Substitutions in a nanobody against a Saprospiraceae phage protein

The starting design was a 124-residue nanobody, modelled against a phage protein from a Saprospiraceae bacterium.

Target sequence: MKEPKLFEKAIDWAKKKGFSNIKANTEDYETPVKFARDGEEDQPFIPDITATRLGSKNYVEIALKTDDTARRVSKWKLLSTLAAMKSGKLFLLAPKGHKAFTVDLIKKHHINATVESI

Starting nanobody: QVKLEESGGGLVQAGGSLRLSCAASERSDNVLSMAWFRQAPGAEREFVAVIDWSTGTPYYADSVKGRFTISRDNAKVTVYLQMNNLKREDTAVYFCAVLLRIITGGDLGLYAYWGQGTQVTVSS

Predicted structure:
């Protein structure tokens, strides 16, 4: 579970970039639509933030270092695909110390996403 | 220009089943994924299911998990949606979508195309 302060920074980032209709997996926001794989109904993928801009559907994820990258890579590939279908993008927001890891990870796994600092 | 042909919609009683099909006029090796979305009157178009083309791995919206199954025929470049235990809230126009990966001049292009939609109506 990501810290509320990180969500505050990410939501502020989205507002400054002109996004609207913000949903977020944090208190006081409507939870984004969840995604499930077959037989993994107890472990849904829940986007951190969804938002719209000029009719596009966008996903915004807080990108932190972890030891388990396989599940996160699967999630980000899915979100990147869904965004592209709706003329939007996947944004990966990296706090201080997390950006280089995130850039390397999406390069290694060929994930179409935009990485930005927060 | 990519053409998507949806079929299989119709009227069905609650608790019933329907199977949707969508064939894409595209090379299978250009396809990254195919998906189903739906739109009820007065609502936004919402995600239903997507299948990764290379692996066949399916993903579902939480509202349809356990009831809907997405599958593919790679050779026919066709995606299917098996809809079981249909509820009145499943009533919508169902749209097929395809995401293509095309490399031109060494650059990767991602292109999304949509079908015209097929009506699914669930009656009590």
């Amino acid at each position: 579970m990501k810290e509320p302060k990180l969500f505050e920074k990410a939501i502020d980032w989205a507002k400054k970039k002109g996004f609207s209709n913000i949903k977020a997996n944090t208190e006081d926001y409507e939870t984004p639509v969840k995604f499930a794989r077959d037989g993994e109904e107890d472990q849904p993928f829940i986007p951190d933030i969804t938002a719209t801009r000029l009719g596009s559907k966008n996903y915004v994820e807080i990108a932190l270092k972890t030891d388990d990258t396989a599940r996160r890579v699967s999630k980000w590939k899915l979100l990147s695909t869904l965004a592209a279908m709706k003329s939007g993008k996947l944004f990966l927001l990296a706090p201080k110390g997390h950006k280089a890891f995130t850039v390397d990870l999406i390069k290694k796994h060929h994930i179409n996403a935009t990485v930005e600092s927060i | 220009q990519v053409k998507l042909e949806e079929s299989g919609g119709g009227l069905v009683q609650a608790g019933g089943s329907l199977r949707l099909s969508c064939a894409a006029s595209e090379r299978s090796d250009n396809v990254l994924s195919m998906a189903w979305f739906r739109q009820a009157p007065g609502a936004e178009r919402e995600f239903v299911a997507v299948i990764d083309w290379s692996t066949g791995t399916p993903y579902y919206a939480d509202s349809v998990k356990g009831r809907f199954t997405i599958s593919r025929d790679n050779a026919k470049v066709t995606v299917y949606l098996q809809m079981n235990n249909l509820k009145r809230e499943d009533t919508a126009v169902y749209f097929c979508a395809v995401l293509l990966r095309i490399i031109t001049g060494g650059d990767l292009g991602l292109y999304a195309y949509w079908g015209q939609g097929t009506q699914v109506t669930v009656s009590s």

Residues are numbered sequentially along each chain, not by an antibody convention. Every structure and outcome here came from computer prediction, and none was measured in an assay.

The nanobody used its framework as well as its CDR loops. Its A35, F37, L99, A112 and W114 gathered around the target's helical M85 and K86, while F47 and V50 rested on target L82. Alongside, binder residues 58 to 65 met a target strand and its flanking loops, with a backbone hydrogen bond joining binder Y60 to target A36.

The first design was A35L/V98T/L99D. In CDR1, A35 had rested on target M85. In CDR3, V98 had grazed M85, and L99 had lain against the target's T81, A84 and M85. Grafting these substitutions onto the starting design greatly loosened its predicted grip. The complex could not be modelled reliably. Putting a charged aspartate on a largely nonpolar patch was a plausible cause, though it was not tested alone.

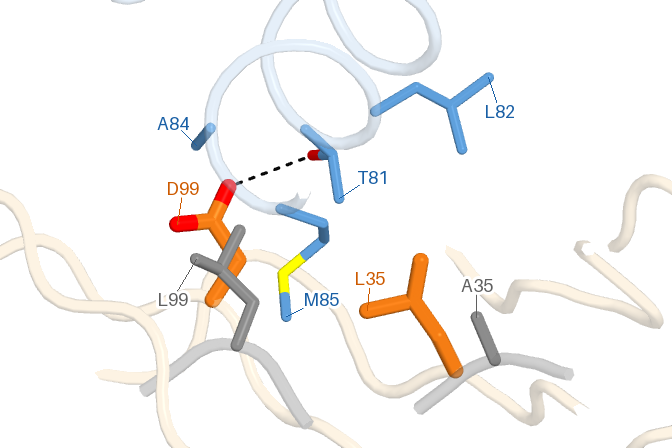
L99D and A35L near target T81, L82, A84 and M85, with old side chains gray, new ones orange and target residues blue. In every panel, a dashed line is a polar contact in that particular model; the text counts only contacts that most of the models share.

L110V shortened a CDR3 leucine that had leaned on the target's loop residue N112. The variant looked like neither a better nor a worse predicted binder than the starting design, and was set aside. Valine made no lasting contact, suggesting that the leucine's contact had contributed little.

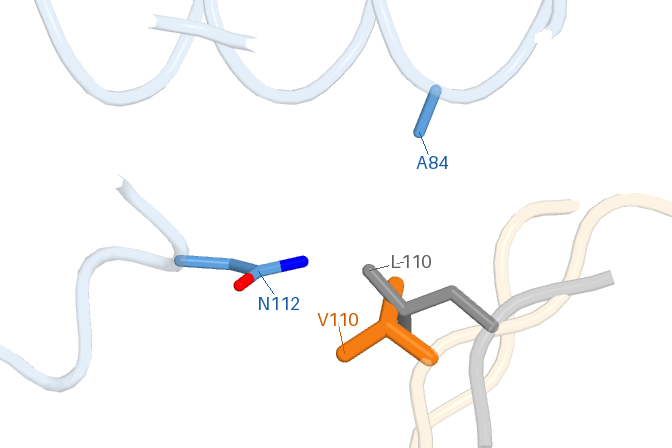
L110V near target A84 and N112.

Next came S33G/V50I/Y59A. S33 in CDR1 had brushed target T81 and M85. In CDR2, V50 had touched target L82, and Y59 had spanned the target's R37, F45 and L78. In the computational screen, the combination was predicted to weaken binding. No dependable arrangement emerged. Removing the ring that bridged the target's strand and helix may have been costly, but the three effects could not be separated.

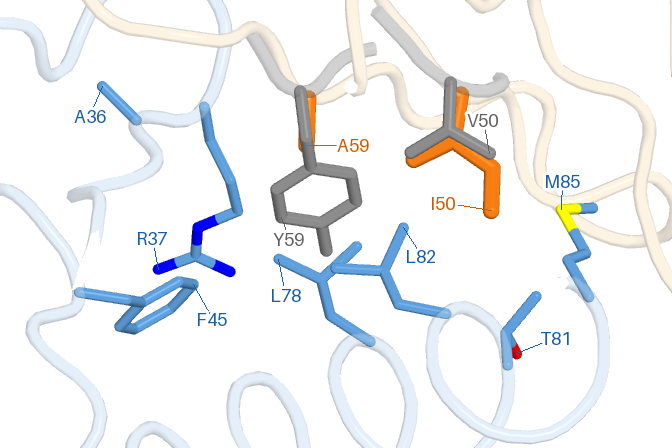
Y59A and V50I near target R37, F45, L78 and L82.

S33G/A97V paired the same glycine with a larger residue at the base of CDR3, where A97 had just reached target M85. Adding the pair loosened the modelled grip. The nanobody's placement was again uncertain. Glycine might have made CDR1 too flexible, or valine might have crowded its neighbours.

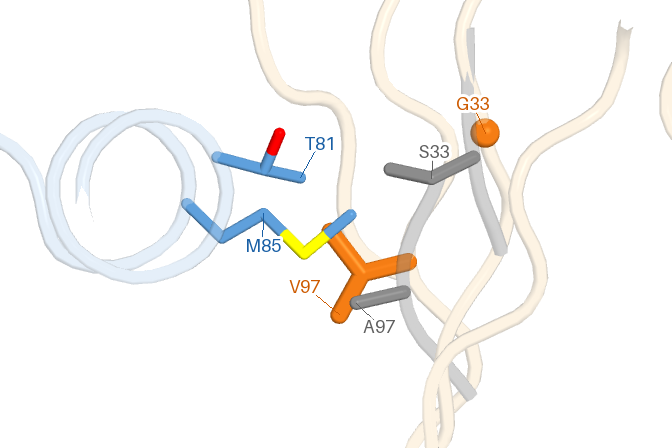
S33G and A97V near target T81 and M85.

P58A replaced a CDR2 proline that had sat against the target's loop residue D38. The variant looked like a far better predicted binder and became the best design so far. A58 formed a backbone-to-backbone hydrogen bond with D38, and binder Y60 now touched D38 too. Proline has no backbone NH to donate, so replacing it probably let the two chains extend the pairing already present at binder Y60.

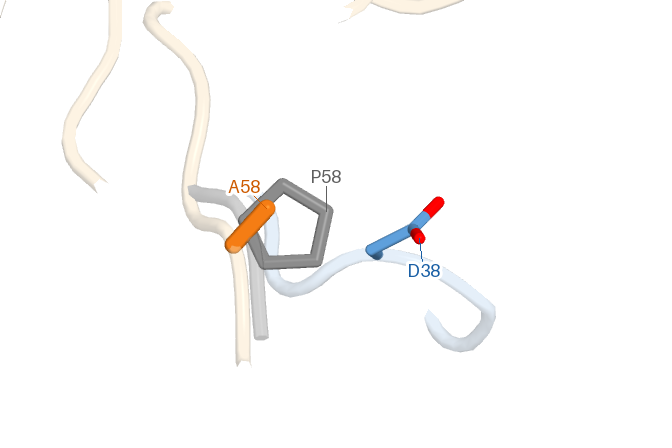
P58A beside target D38.

S33A removed the hydroxyl from the serine at the fringe of target T81 and M85. It was predicted to leave binding about unchanged and was not kept. Alanine touched the same residues just as lightly, so the hydroxyl seemed dispensable.

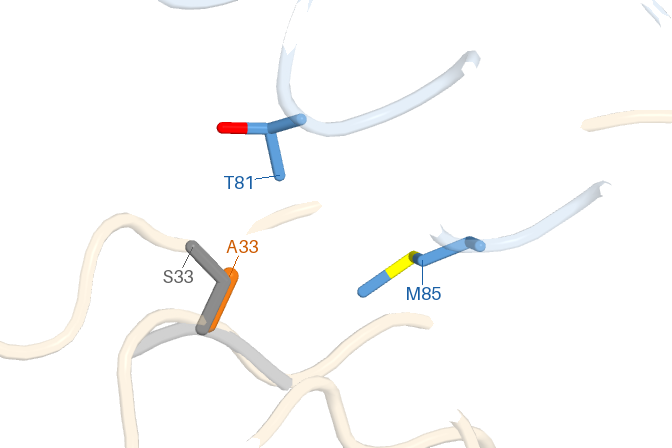
S33A near target T81 and M85.

D29F/L110E changed a CDR1 aspartate with no persistent target contact, along with the leucine beside target N112. Grafting the pair onto the best design so far improved its predicted grip, and both were carried forward. F29 stayed clear of the target, E110 brushed target A84 and N112, and binder W114 gained contact with target M85. Glutamate may have suited the polar edge of the site, but these contacts did not reveal which substitution mattered.

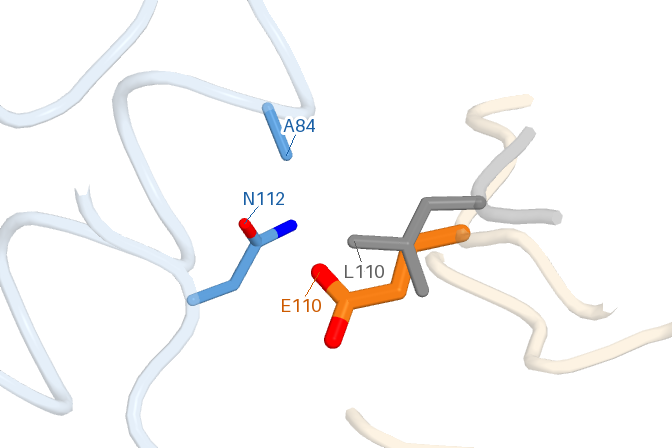
L110E near target A84 and N112.

L99F put an aromatic ring in place of the leucine lying on target T81, A84 and M85. The variant looked like a far worse binder in the prediction. Phenylalanine kept T81 and A84 but lost M85. A rigid, flat ring apparently could not follow this helix surface as leucine had, although both are hydrophobic.

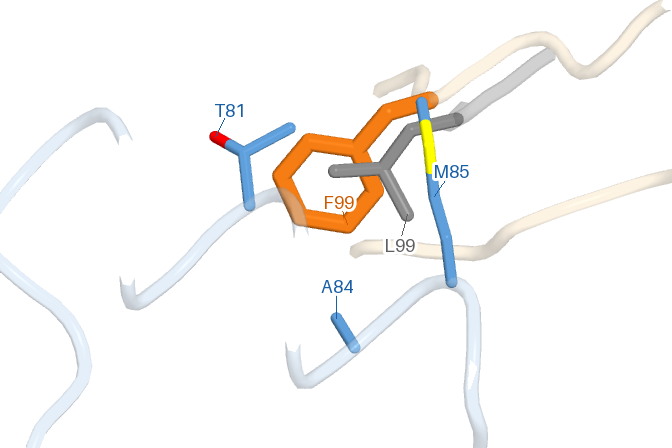
L99F against target T81, A84 and M85.

Y59I/A97N altered the tyrosine across target R37, F45 and L78 and the alanine at the margin of target M85. The pair was predicted to weaken binding sharply. I59 held R37 and L78 but no longer reached F45. N97 pressed on M85, while binder W114 lost M85 and binder T57 lost a contact with R37. Either the shorter reach at 59 or a polar amide beside the methionine could have been responsible.

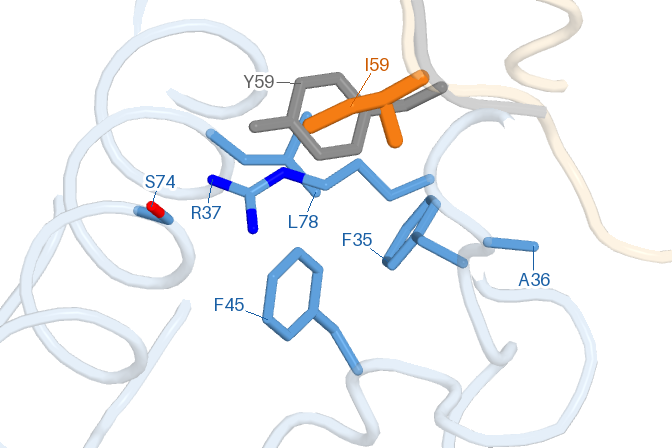
Y59I near target R37, F45 and L78.

Y59I/L99I repeated that tyrosine substitution and swapped the leucine on target T81, A84 and M85 for its isomer. Introducing both greatly loosened the predicted grip, and no trustworthy model of the complex resulted. Isoleucine branches close to the backbone, which may have fitted poorly at either position. Both designs containing I59 had now fared badly, though each carried another change.

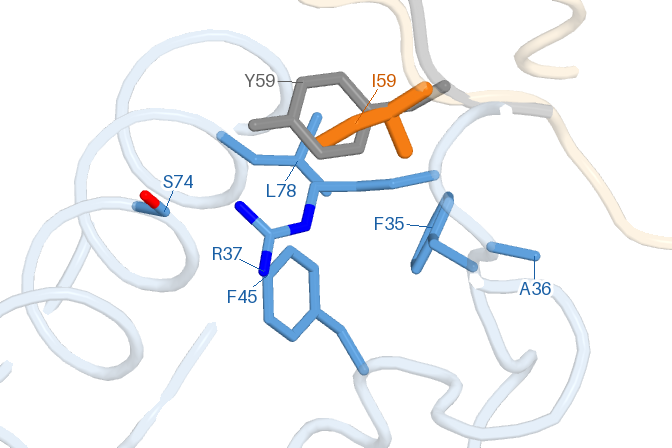
Y59I near target A36, R37, F45 and L78.

L99W placed the largest aromatic side chain on the same helix patch, where leucine had covered target T81, A84 and M85. The variant looked like a far worse predicted binder than the best design so far. Tryptophan touched A84 and M85 but gave up T81. Each aromatic replacement had thus missed a different part of the patch, suggesting that shape mattered more here than hydrophobic bulk.

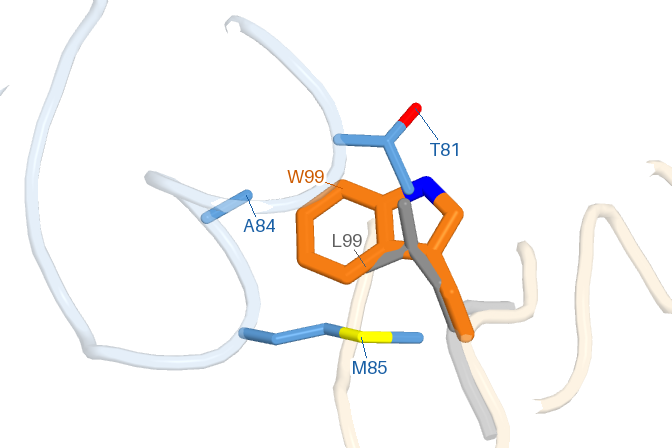
L99W against target T81, A84 and M85.

S33L/Y59M/E110T changed the serine near target T81 and M85, the tyrosine on target R37, F45 and L78, and the glutamate skimming target A84 and N112. The screen predicted much weaker binding. With the nanobody's position unresolved, there were no contacts to interpret. Trading a ring for flexible methionine was one possible cost, and crowding at 33 was another.

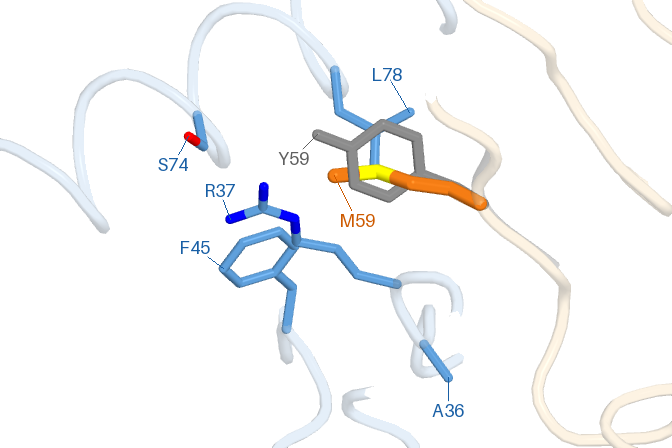
Y59M near target R37, F45 and L78.

Y111E replaced a CDR3 tyrosine that had no regular contact with the target. Grafting it onto the best design so far improved the predicted grip, and it was retained. E111 also stayed off the target, but neighbouring E110 gained a hydrogen bond to target N112, while binder W114 lost its contact with target M85. The benefit was probably indirect, perhaps through a shift in the loop or the added negative charge facing a lysine-rich target.

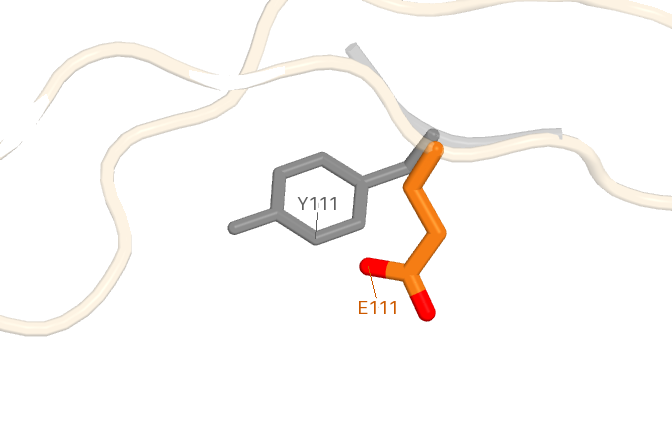
Y111E, with no target residue close enough to be drawn.

In M34F/V50W/Y59L, the outgoing CDR1 methionine had grazed target M85, the valine had rested on target L82, and the tyrosine had covered target R37, F45 and L78. The variant looked like a worse binder in the model. F34 made no lasting contact, and L59 kept the tyrosine's partners. W50 lay against the target's K77, L78 and T81 and hydrogen bonded to T81, while binder D52 formed a salt bridge with K77. Binder F47 and A97 also gained contacts. However, binder A58 lost its backbone bond to target D38, and L99 came off target A84 and M85. The bulky tryptophan may have shifted the nanobody, buying new contacts at the expense of more valuable ones.

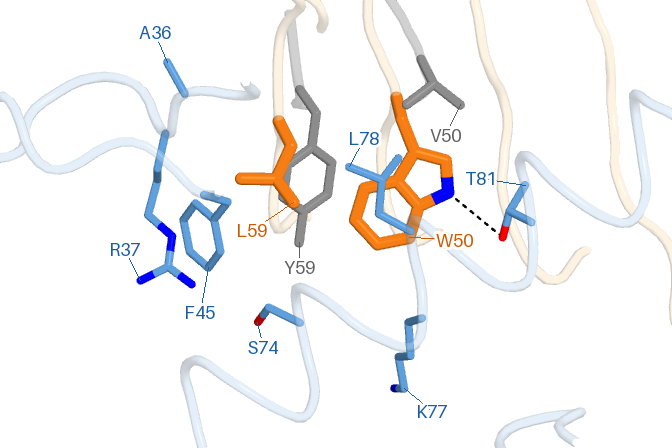
Y59L and V50W near target R37, F45, K77, L78 and T81.

A35L/A58V/Y59F changed the alanine on target M85, the alanine hydrogen bonded to target D38, and the tyrosine on target R37, F45 and L78. The combination was predicted to strengthen binding and became the best design so far. L35 stayed on M85, V58 kept the backbone bond and added packing against D38, and F59 held the tyrosine's partners while also reaching target S74. Binder D62 gained a backbone hydrogen bond and packing with target K34, and W114 returned to M85. Modest nonpolar changes seemed to tighten the existing fit, though none could be credited individually. L35 was evidently tolerable here, which pointed suspicion for the first design toward its CDR3 substitutions.

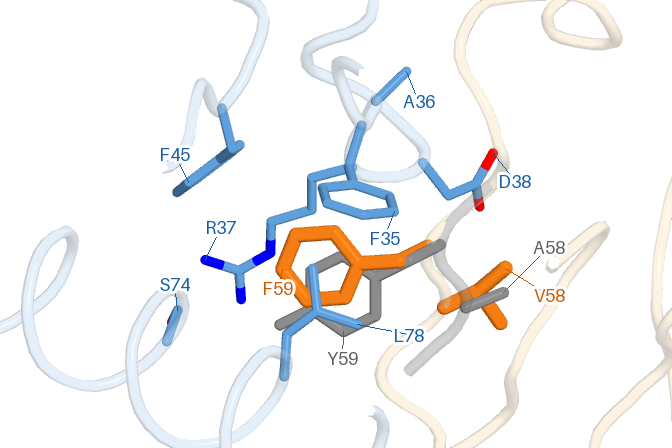
Y59F and A58V near target R37, D38, F45, S74 and L78.

V50I enlarged a valine that by now only brushed target L78. Adding it left the predicted grip about the same, and it was not adopted. Isoleucine settled against target L78 and T81, so there appeared to be room for it, but the extra contact brought no evident gain.

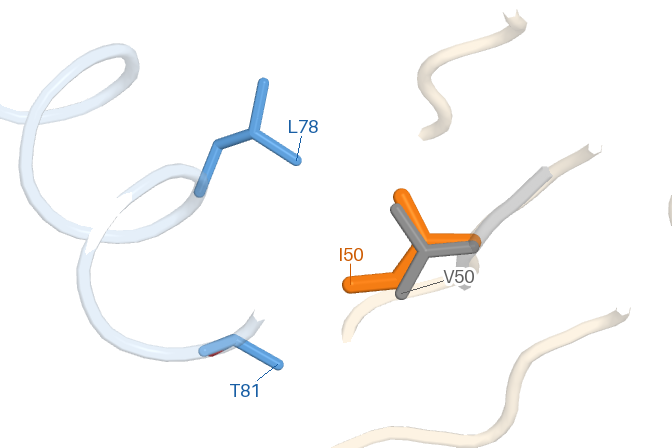
V50I near target L78 and T81.

The best design overall carried D29F/A35L/P58V/Y59F/L110E/Y111E. It had a confidently modelled interface and was predicted to bind far better than the starting design.

Final nanobody: QVKLEESGGGLVQAGGSLRLSCAASERSFNVLSMLWFRQAPGAEREFVAVIDWSTGTVFYADSVKGRFTISRDNAKVTVYLQMNNLKREDTAVYFCAVLLRIITGGDLGEEAYWGQGTQVTVSS

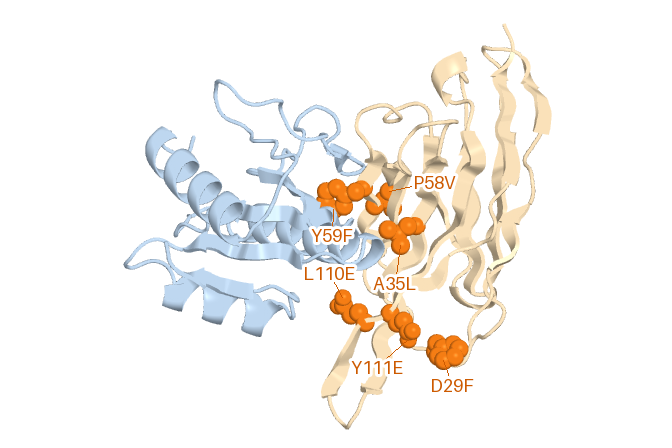
The whole final complex, with the target pale blue, the binder pale orange and side chains that differ from the start as orange spheres.

The predictions favored a binder that held two neighbouring surfaces of this target. Along the strand, they favored backbone pairing from binder positions 58, 60 and 62 to target D38, A36 and K34, with alanine or valine rather than proline at 58. At 59 they favored an aromatic ring across target R37, F45 and L78. Every design lacking that ring fared worse, although all carried other substitutions.

On the helix, they favored nonpolar cover for target L82 and M85 from binder L35, F37, F47, A112 and W114, and above all leucine at 99, where both larger aromatics were strongly disfavored. Valine or isoleucine served at 50, and serine or alanine at 33. At the edge of the site, the preferred designs carried glutamates at 110 and 111, the former hydrogen bonded to target N112. The predictions argued against aromatic bulk at 99, less certainly against charge there, and against large side chains that gained contacts while disturbing the strand pairing or the leucine's seat on the helix.